# A helical minibinder against cilia- and flagella-associated protein 251

The starting design is a 94-residue minibinder that rests mainly its third and fourth helices, and the loop between them, on strands and loops of rodent cilia- and flagella-associated protein 251. All structures and binding outcomes here are computed predictions, not measurements.

Target sequence: MTWSFGWNSSLPVYYLRDQNHRVLLYVCAHTAVIYDVFRNTQYHLQGHPNVISCLCVSADRRWIATADKGPACLIIIWDSFTGIPVHTIFDSCPEGNGIRAIAITHDAKYLATISDAEIQKVCIWKWTLAVETPACTLELPKEYGFQ

Starting design: GELVLSDEQQERAYRLMFGGADDDMSPEEKLRFFKENGRELPRIAGVSVSEEAVDAEVDRLARKLAKYLKYDIPFEIYAAFMLSRLLAFLRRYA

Target residues are always identified as such; all others, and all mutations, belong to the binder. Leu65, Tyr68, Tyr78 and Phe81 gather around target Phe90, while Ile77 and Ala80 lie against target Pro85. Arg60, Lys64 and Arg85 form salt bridges with target Glu132. Each mutant is made from, and compared with, the best design so far, called the incumbent.

## The connecting loop and the start of helix 4

The mutant carrying p.Ile73Arg and p.Ile77Phe is predicted to bind far worse. Ile73 had touched target Pro49 and Leu74, and Ile77 had nestled among target Gly47, Ile76, Trp78, Pro85 and Thr88. The mutant cannot be placed reliably, but added charge or bulk may suit these largely nonpolar sites poorly.

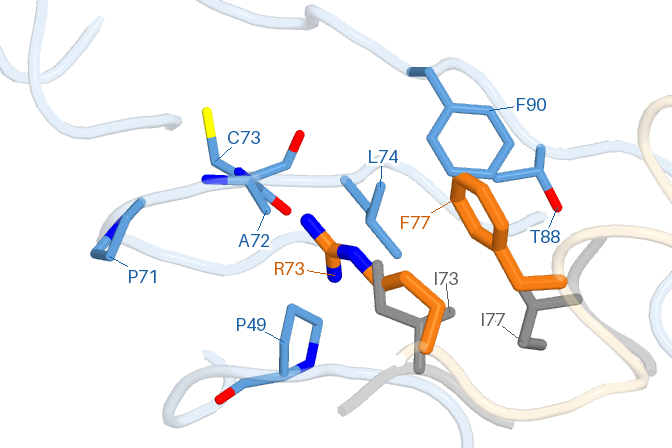
Mutations p.Ile77Phe and p.Ile73Arg overlaid on the starting pose near target Pro49, Leu74 and Thr88, with old side chains gray, new ones orange and target residues blue. Here and below, any dashes link polar atoms that lie close in one sampled model; the description keeps to bonds found in a majority of the models.

With p.Tyr68Arg, p.Glu76Val, p.Ile77Gly and p.Arg85Ser, predicted binding is reduced, and no dependable pose emerges. Glu76 had only grazed the target. Likelier causes are the loss of Ile77's packing, Tyr68's ring on target Phe90, or Arg85's salt bridge.

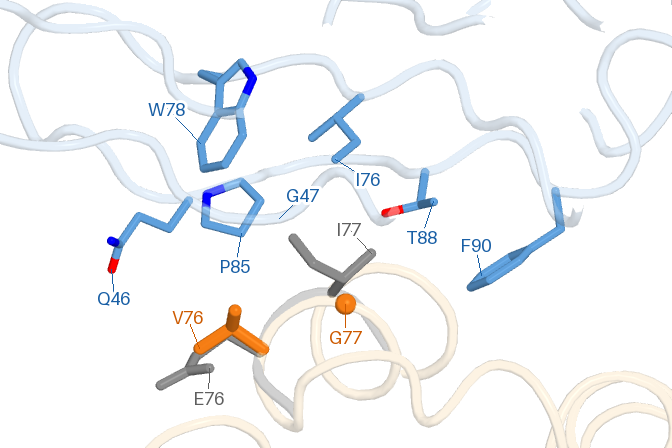
Mutations p.Ile77Gly and p.Glu76Val overlaid on the starting pose near target Ile76, Trp78 and Pro85.

## Around target Phe90 and Glu132

Combining p.Leu65Gly with p.Glu76Leu sharply reduces predicted binding and leaves the pose uncertain. Glycine removes the side chain that met target Phe90 and may also loosen helix 3, although its effect cannot be separated from that of Leu76.

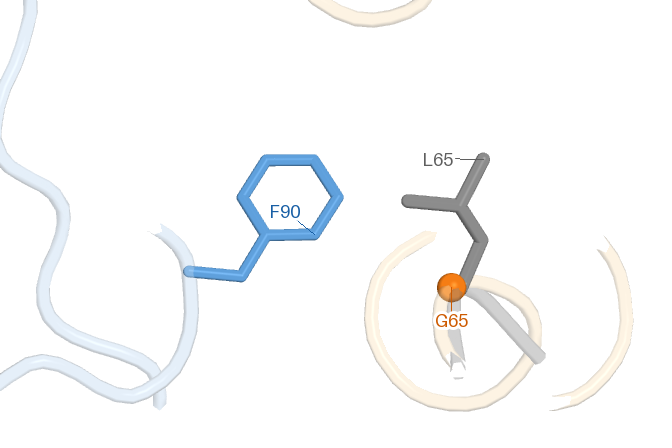
Mutation p.Leu65Gly beside target Phe90.

The p.Phe81Gly and p.Arg91Val mutant is predicted to bind much worse, with no settled position on the target. Arg91 had merely brushed target Thr128 and Leu129, so losing Phe81's aromatic contact with target Phe90 is the more plausible cause.

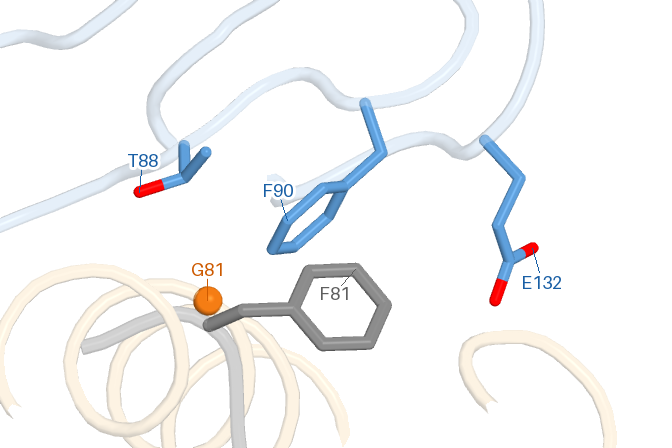
Mutation p.Phe81Gly with target Thr88, Phe90 and Glu132.

For p.Tyr68Thr with p.Tyr71Ile, predicted binding is greatly reduced. Tyr68 had lain against target Ala72, Phe90 and Asp91, hydrogen-bonding to the last one's backbone, while Tyr71 covered target Pro71 and Ala72. The new pose is unresolved, but shorter, branched side chains probably cannot span these loops.

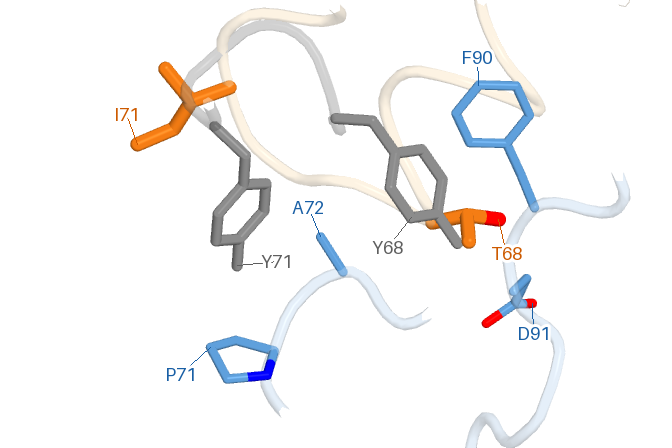
Mutations p.Tyr68Thr and p.Tyr71Ile overlaid on the starting pose near target Pro71, Ala72, Phe90 and Asp91.

Introducing p.Leu61Ile and p.Arg85Pro strongly reduces predicted binding and yields no trustworthy complex. Leu61 was marginal, whereas Arg85 had engaged target Glu132 and the backbone of target Ala130. Proline can supply neither polar interaction and may distort helix 4 at this point.

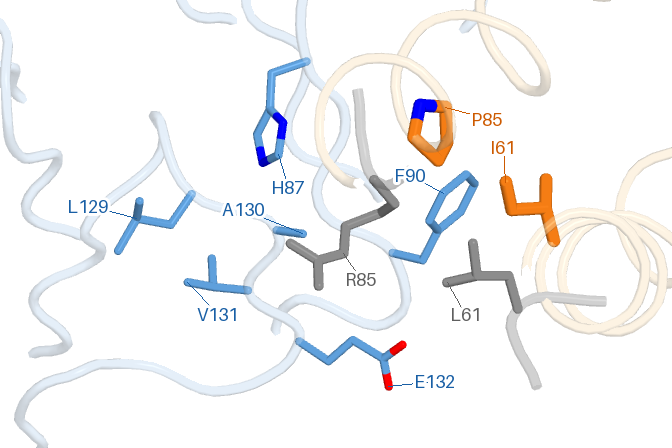
Mutations p.Arg85Pro and p.Leu61Ile near target Ala130 and Glu132.

A mutant with p.Tyr68Lys and p.Ala88Ile is predicted to bind far worse, and its placement is unclear. Lysine could in principle pair with target Asp91, but like arginine and threonine it lacks tyrosine's ring. Isoleucine may also crowd target Leu129 and Ala130, which Ala88 just reached.

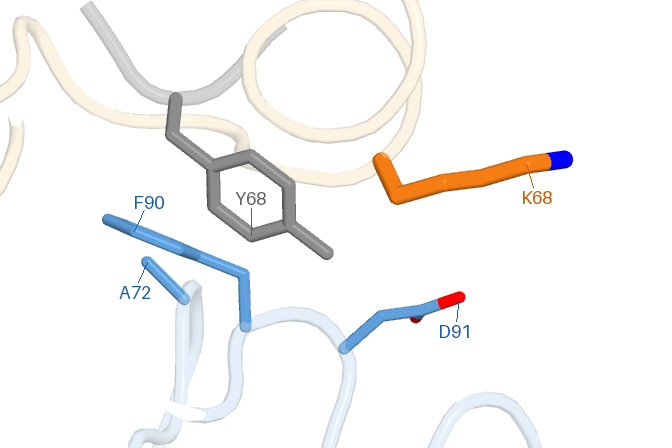
Mutation p.Tyr68Lys overlaid on the starting pose near target Ala72, Phe90 and Asp91.

## The face of helix 4 and its neighbors

Predicted binding is reduced by p.Ala80Ile with p.Ala88Met, so the starting design remains the incumbent. Ala80 had sat directly on target Pro85. Larger side chains might hold the helix off the target, though there is no firm pose to confirm this.

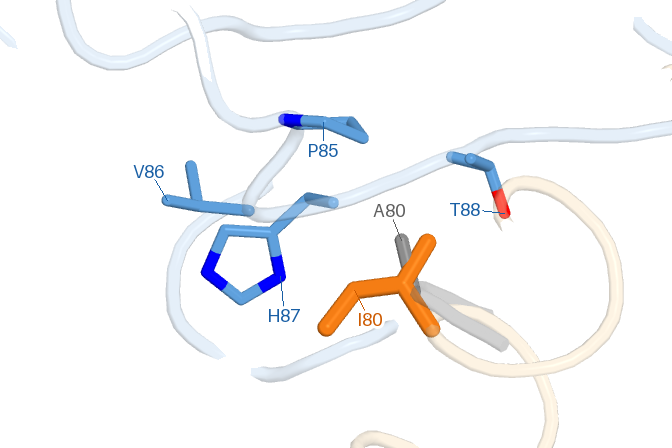
Mutation p.Ala80Ile beside target Pro85, Val86 and His87.

The p.Ile77Pro and p.Phe81Tyr mutant is predicted to bind far better and becomes the incumbent. Pro77 keeps contact with target Gly47 and Ile76 and gains a backbone hydrogen bond to target Thr88. Tyr81 stays on target Phe90 and adds a hydrogen bond to target Glu132. Glu76 now rests on target Pro85, and Ala80 reaches target His87. Proline, often tolerated near a helix's start, may let helix 4 sit closer, but neither mutation is tested alone.

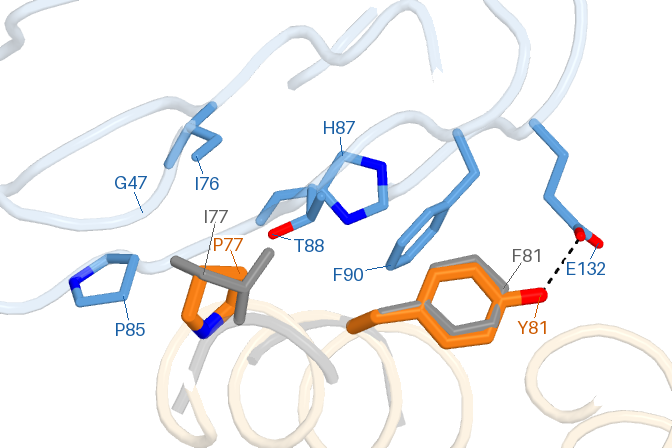
Mutations p.Ile77Pro and p.Phe81Tyr with target Ile76, Thr88, Phe90 and Glu132.

Adding p.Tyr71Arg and p.Tyr81Trp reduces predicted binding. Arg71 gives up target Pro71 but forms a salt bridge with target Asp91, and Trp81 extends its packing to target Thr88. However, target Glu132 loses its hydrogen bond from position 81 and its salt bridges with Arg60 and Lys64, and Tyr14 leaves target Ile84. These losses may outweigh the gains.

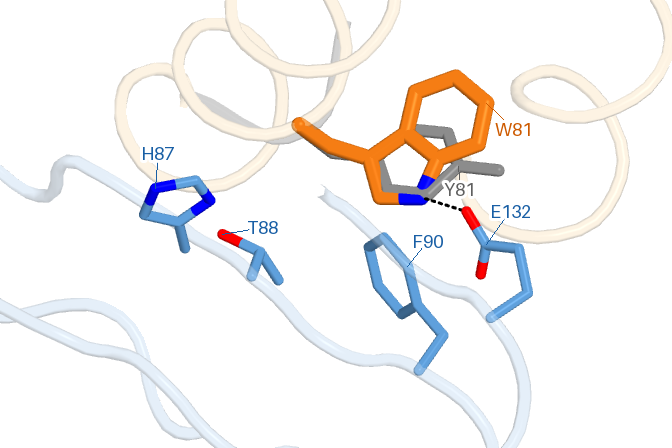
Mutation p.Tyr81Trp with target Thr88, Phe90 and Glu132.

With p.Lys64Glu, p.Leu65Asp, p.Glu76Thr and p.Ser84Val, the design is predicted to bind much worse and finds no convincing pose. Glu64 may repel target Glu132, Asp65 would put charge against target Phe90, and valine cannot keep Ser84's hydrogen bond to target His87. Thr76 might also alter the packing on target Pro85.

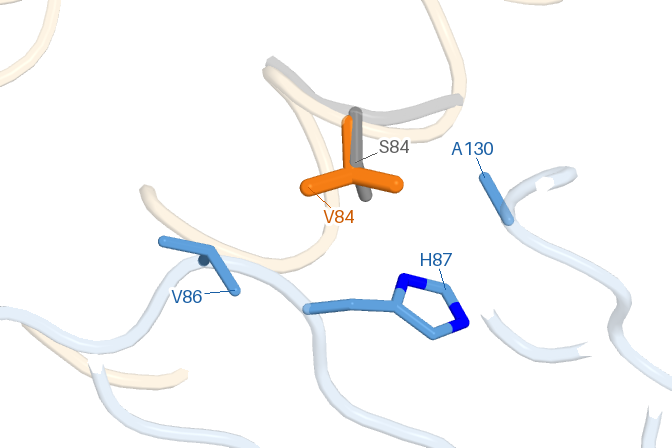
Mutation p.Ser84Val overlaid on the incumbent's pose near target Val86, His87 and Ala130.

Together, p.Leu65Thr, p.Asp72Pro, p.Glu76Gln and p.Met82Tyr improve predicted binding, and all four are carried forward. Thr65 and Gln76 retain the contacts with target Phe90 and Pro85, respectively, while Pro72 and Tyr82 make no consistent contact. Lys67 gains a salt bridge with target Asp91, and Tyr68 a hydrogen bond to the backbone of target Cys73. Against this, Tyr68 and Pro77 shed some packing, and target Glu132 loses the Tyr81 hydrogen bond and again lies near the like-charged Glu57. No single mutation can be credited.

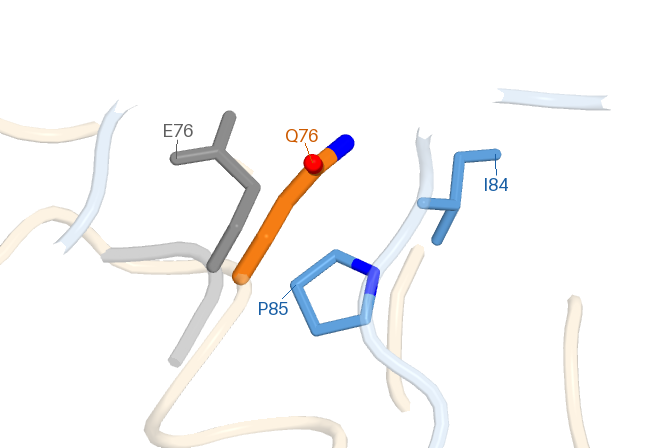
Mutation p.Glu76Gln beside target Ile84 and Pro85.

## The interface rim and supporting helices

The pair p.Ile73Tyr and p.Ala80Asn greatly reduces predicted binding, leaving the complex poorly defined. Tyrosine may be too large where Ile73 met target Pro49. Asparagine adds bulk and polarity where Ala80 fitted against target Pro85, Val86 and His87.

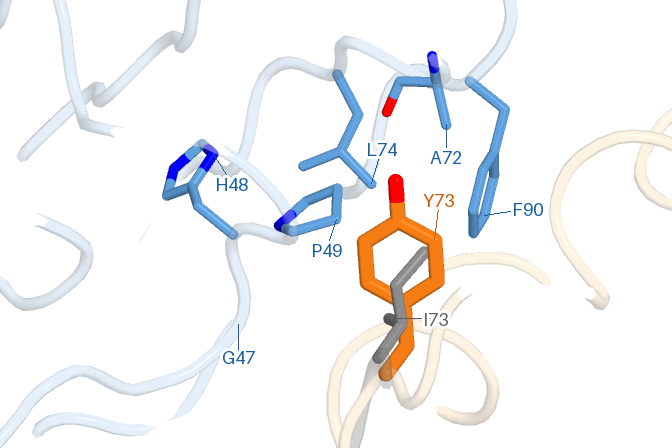
Mutation p.Ile73Tyr overlaid on the incumbent's pose near target Pro49 and Leu74.

The mutant bearing p.Leu3Pro, p.Glu52Ala, p.Val58Pro and p.Thr65Leu is predicted to bind far worse and lacks a reliable pose. Only position 65 had steadily touched the target, and leucine there met target Phe90 in earlier incumbents. The contacts therefore explain little, and Pro58 may instead disrupt helix 3.

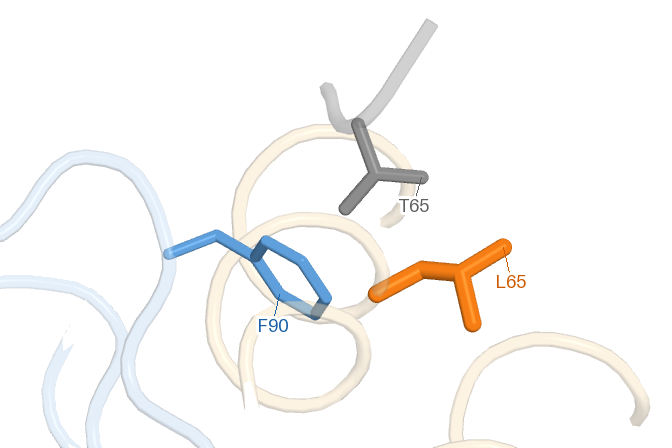
Mutation p.Thr65Leu overlaid on the incumbent's pose beside target Phe90.

After p.Glu57Phe, p.Lys67Thr, p.Gln76Val and p.Ala80Arg, predicted binding is sharply reduced and the placement is doubtful. Any relief from removing Glu57's charge near target Glu132 appears to be outweighed. Threonine cannot keep the salt bridge to target Asp91, Val76 may fit target Pro85 less well, and arginine probably overfills Ala80's site.

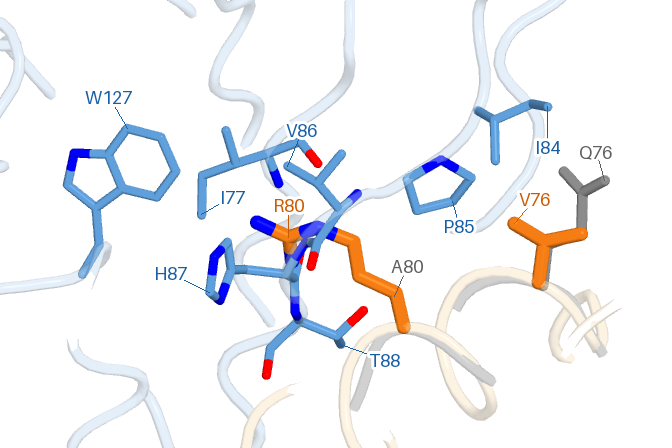
Mutations p.Ala80Arg and p.Gln76Val overlaid on the incumbent's pose near target Ile84, Pro85 and His87.

With p.Gly1Ser and p.Tyr14Arg, the mutant is predicted to bind better and becomes the incumbent. Tyr14, in helix 1, had rested on target Ile84, yet neither new residue holds a lasting contact. Tyr68 gains packing on target Leu74, but the contacts do not clearly explain the improvement.

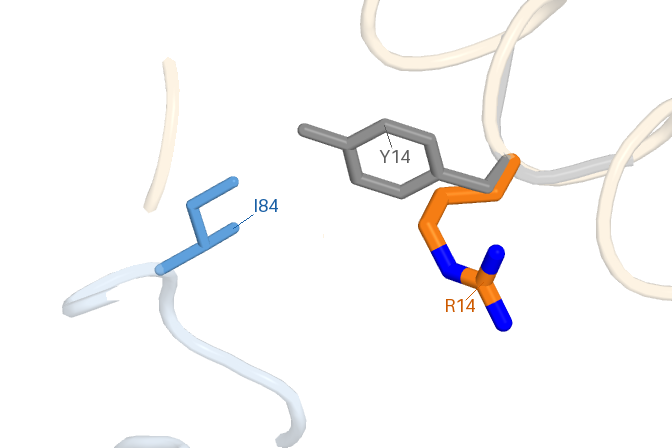
Mutation p.Tyr14Arg with target Ile84.

## The whole interface

This last incumbent is the best design overall and is predicted to bind far better than the start, with a confidently modelled interface. It carries p.Gly1Ser, p.Tyr14Arg, p.Leu65Thr, p.Asp72Pro, p.Glu76Gln, p.Ile77Pro, p.Phe81Tyr and p.Met82Tyr.

Final design: SELVLSDEQQERARRLMFGGADDDMSPEEKLRFFKENGRELPRIAGVSVSEEAVDAEVDRLARKTAKYLKYPIPFQPYAAYYLSRLLAFLRRYA

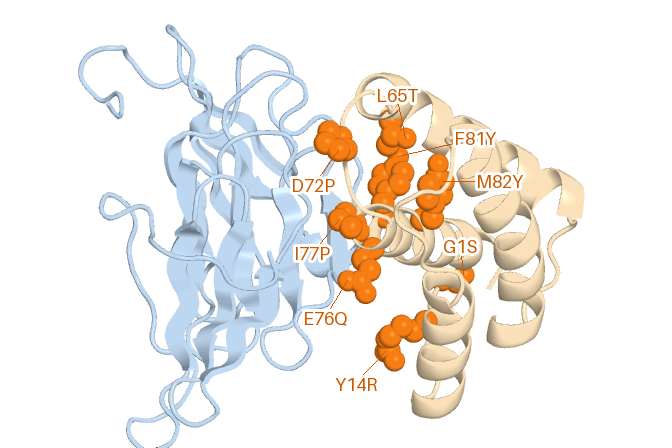
The final complex, with the target pale blue, the binder pale orange and side chains that differ from the start as orange spheres.

Because every mutant combines mutations, the preferences at individual positions are inferences. The predictions favor enclosing target Phe90 with aromatic rings at 68, 78 and 81, all tyrosines here, and an uncharged side chain such as threonine or leucine at 65. Along target Pro85 to Thr88, they favor a compact helix face of Pro77, Ala80 and Ser84, flanked by Gln76. Tyr71, Ile73 and Pro74 cover the neighboring target loops. Positive side chains at 60 and 64 pair with target Glu132, while Arg85 hydrogen-bonds to the backbone of target Ala130 and Val131.

The predictions disfavor glycine at packing positions, loss of the ring at 68, larger residues at 73 or 80, acidic residues at 64 and 65, and proline within the helices at 58 or 85.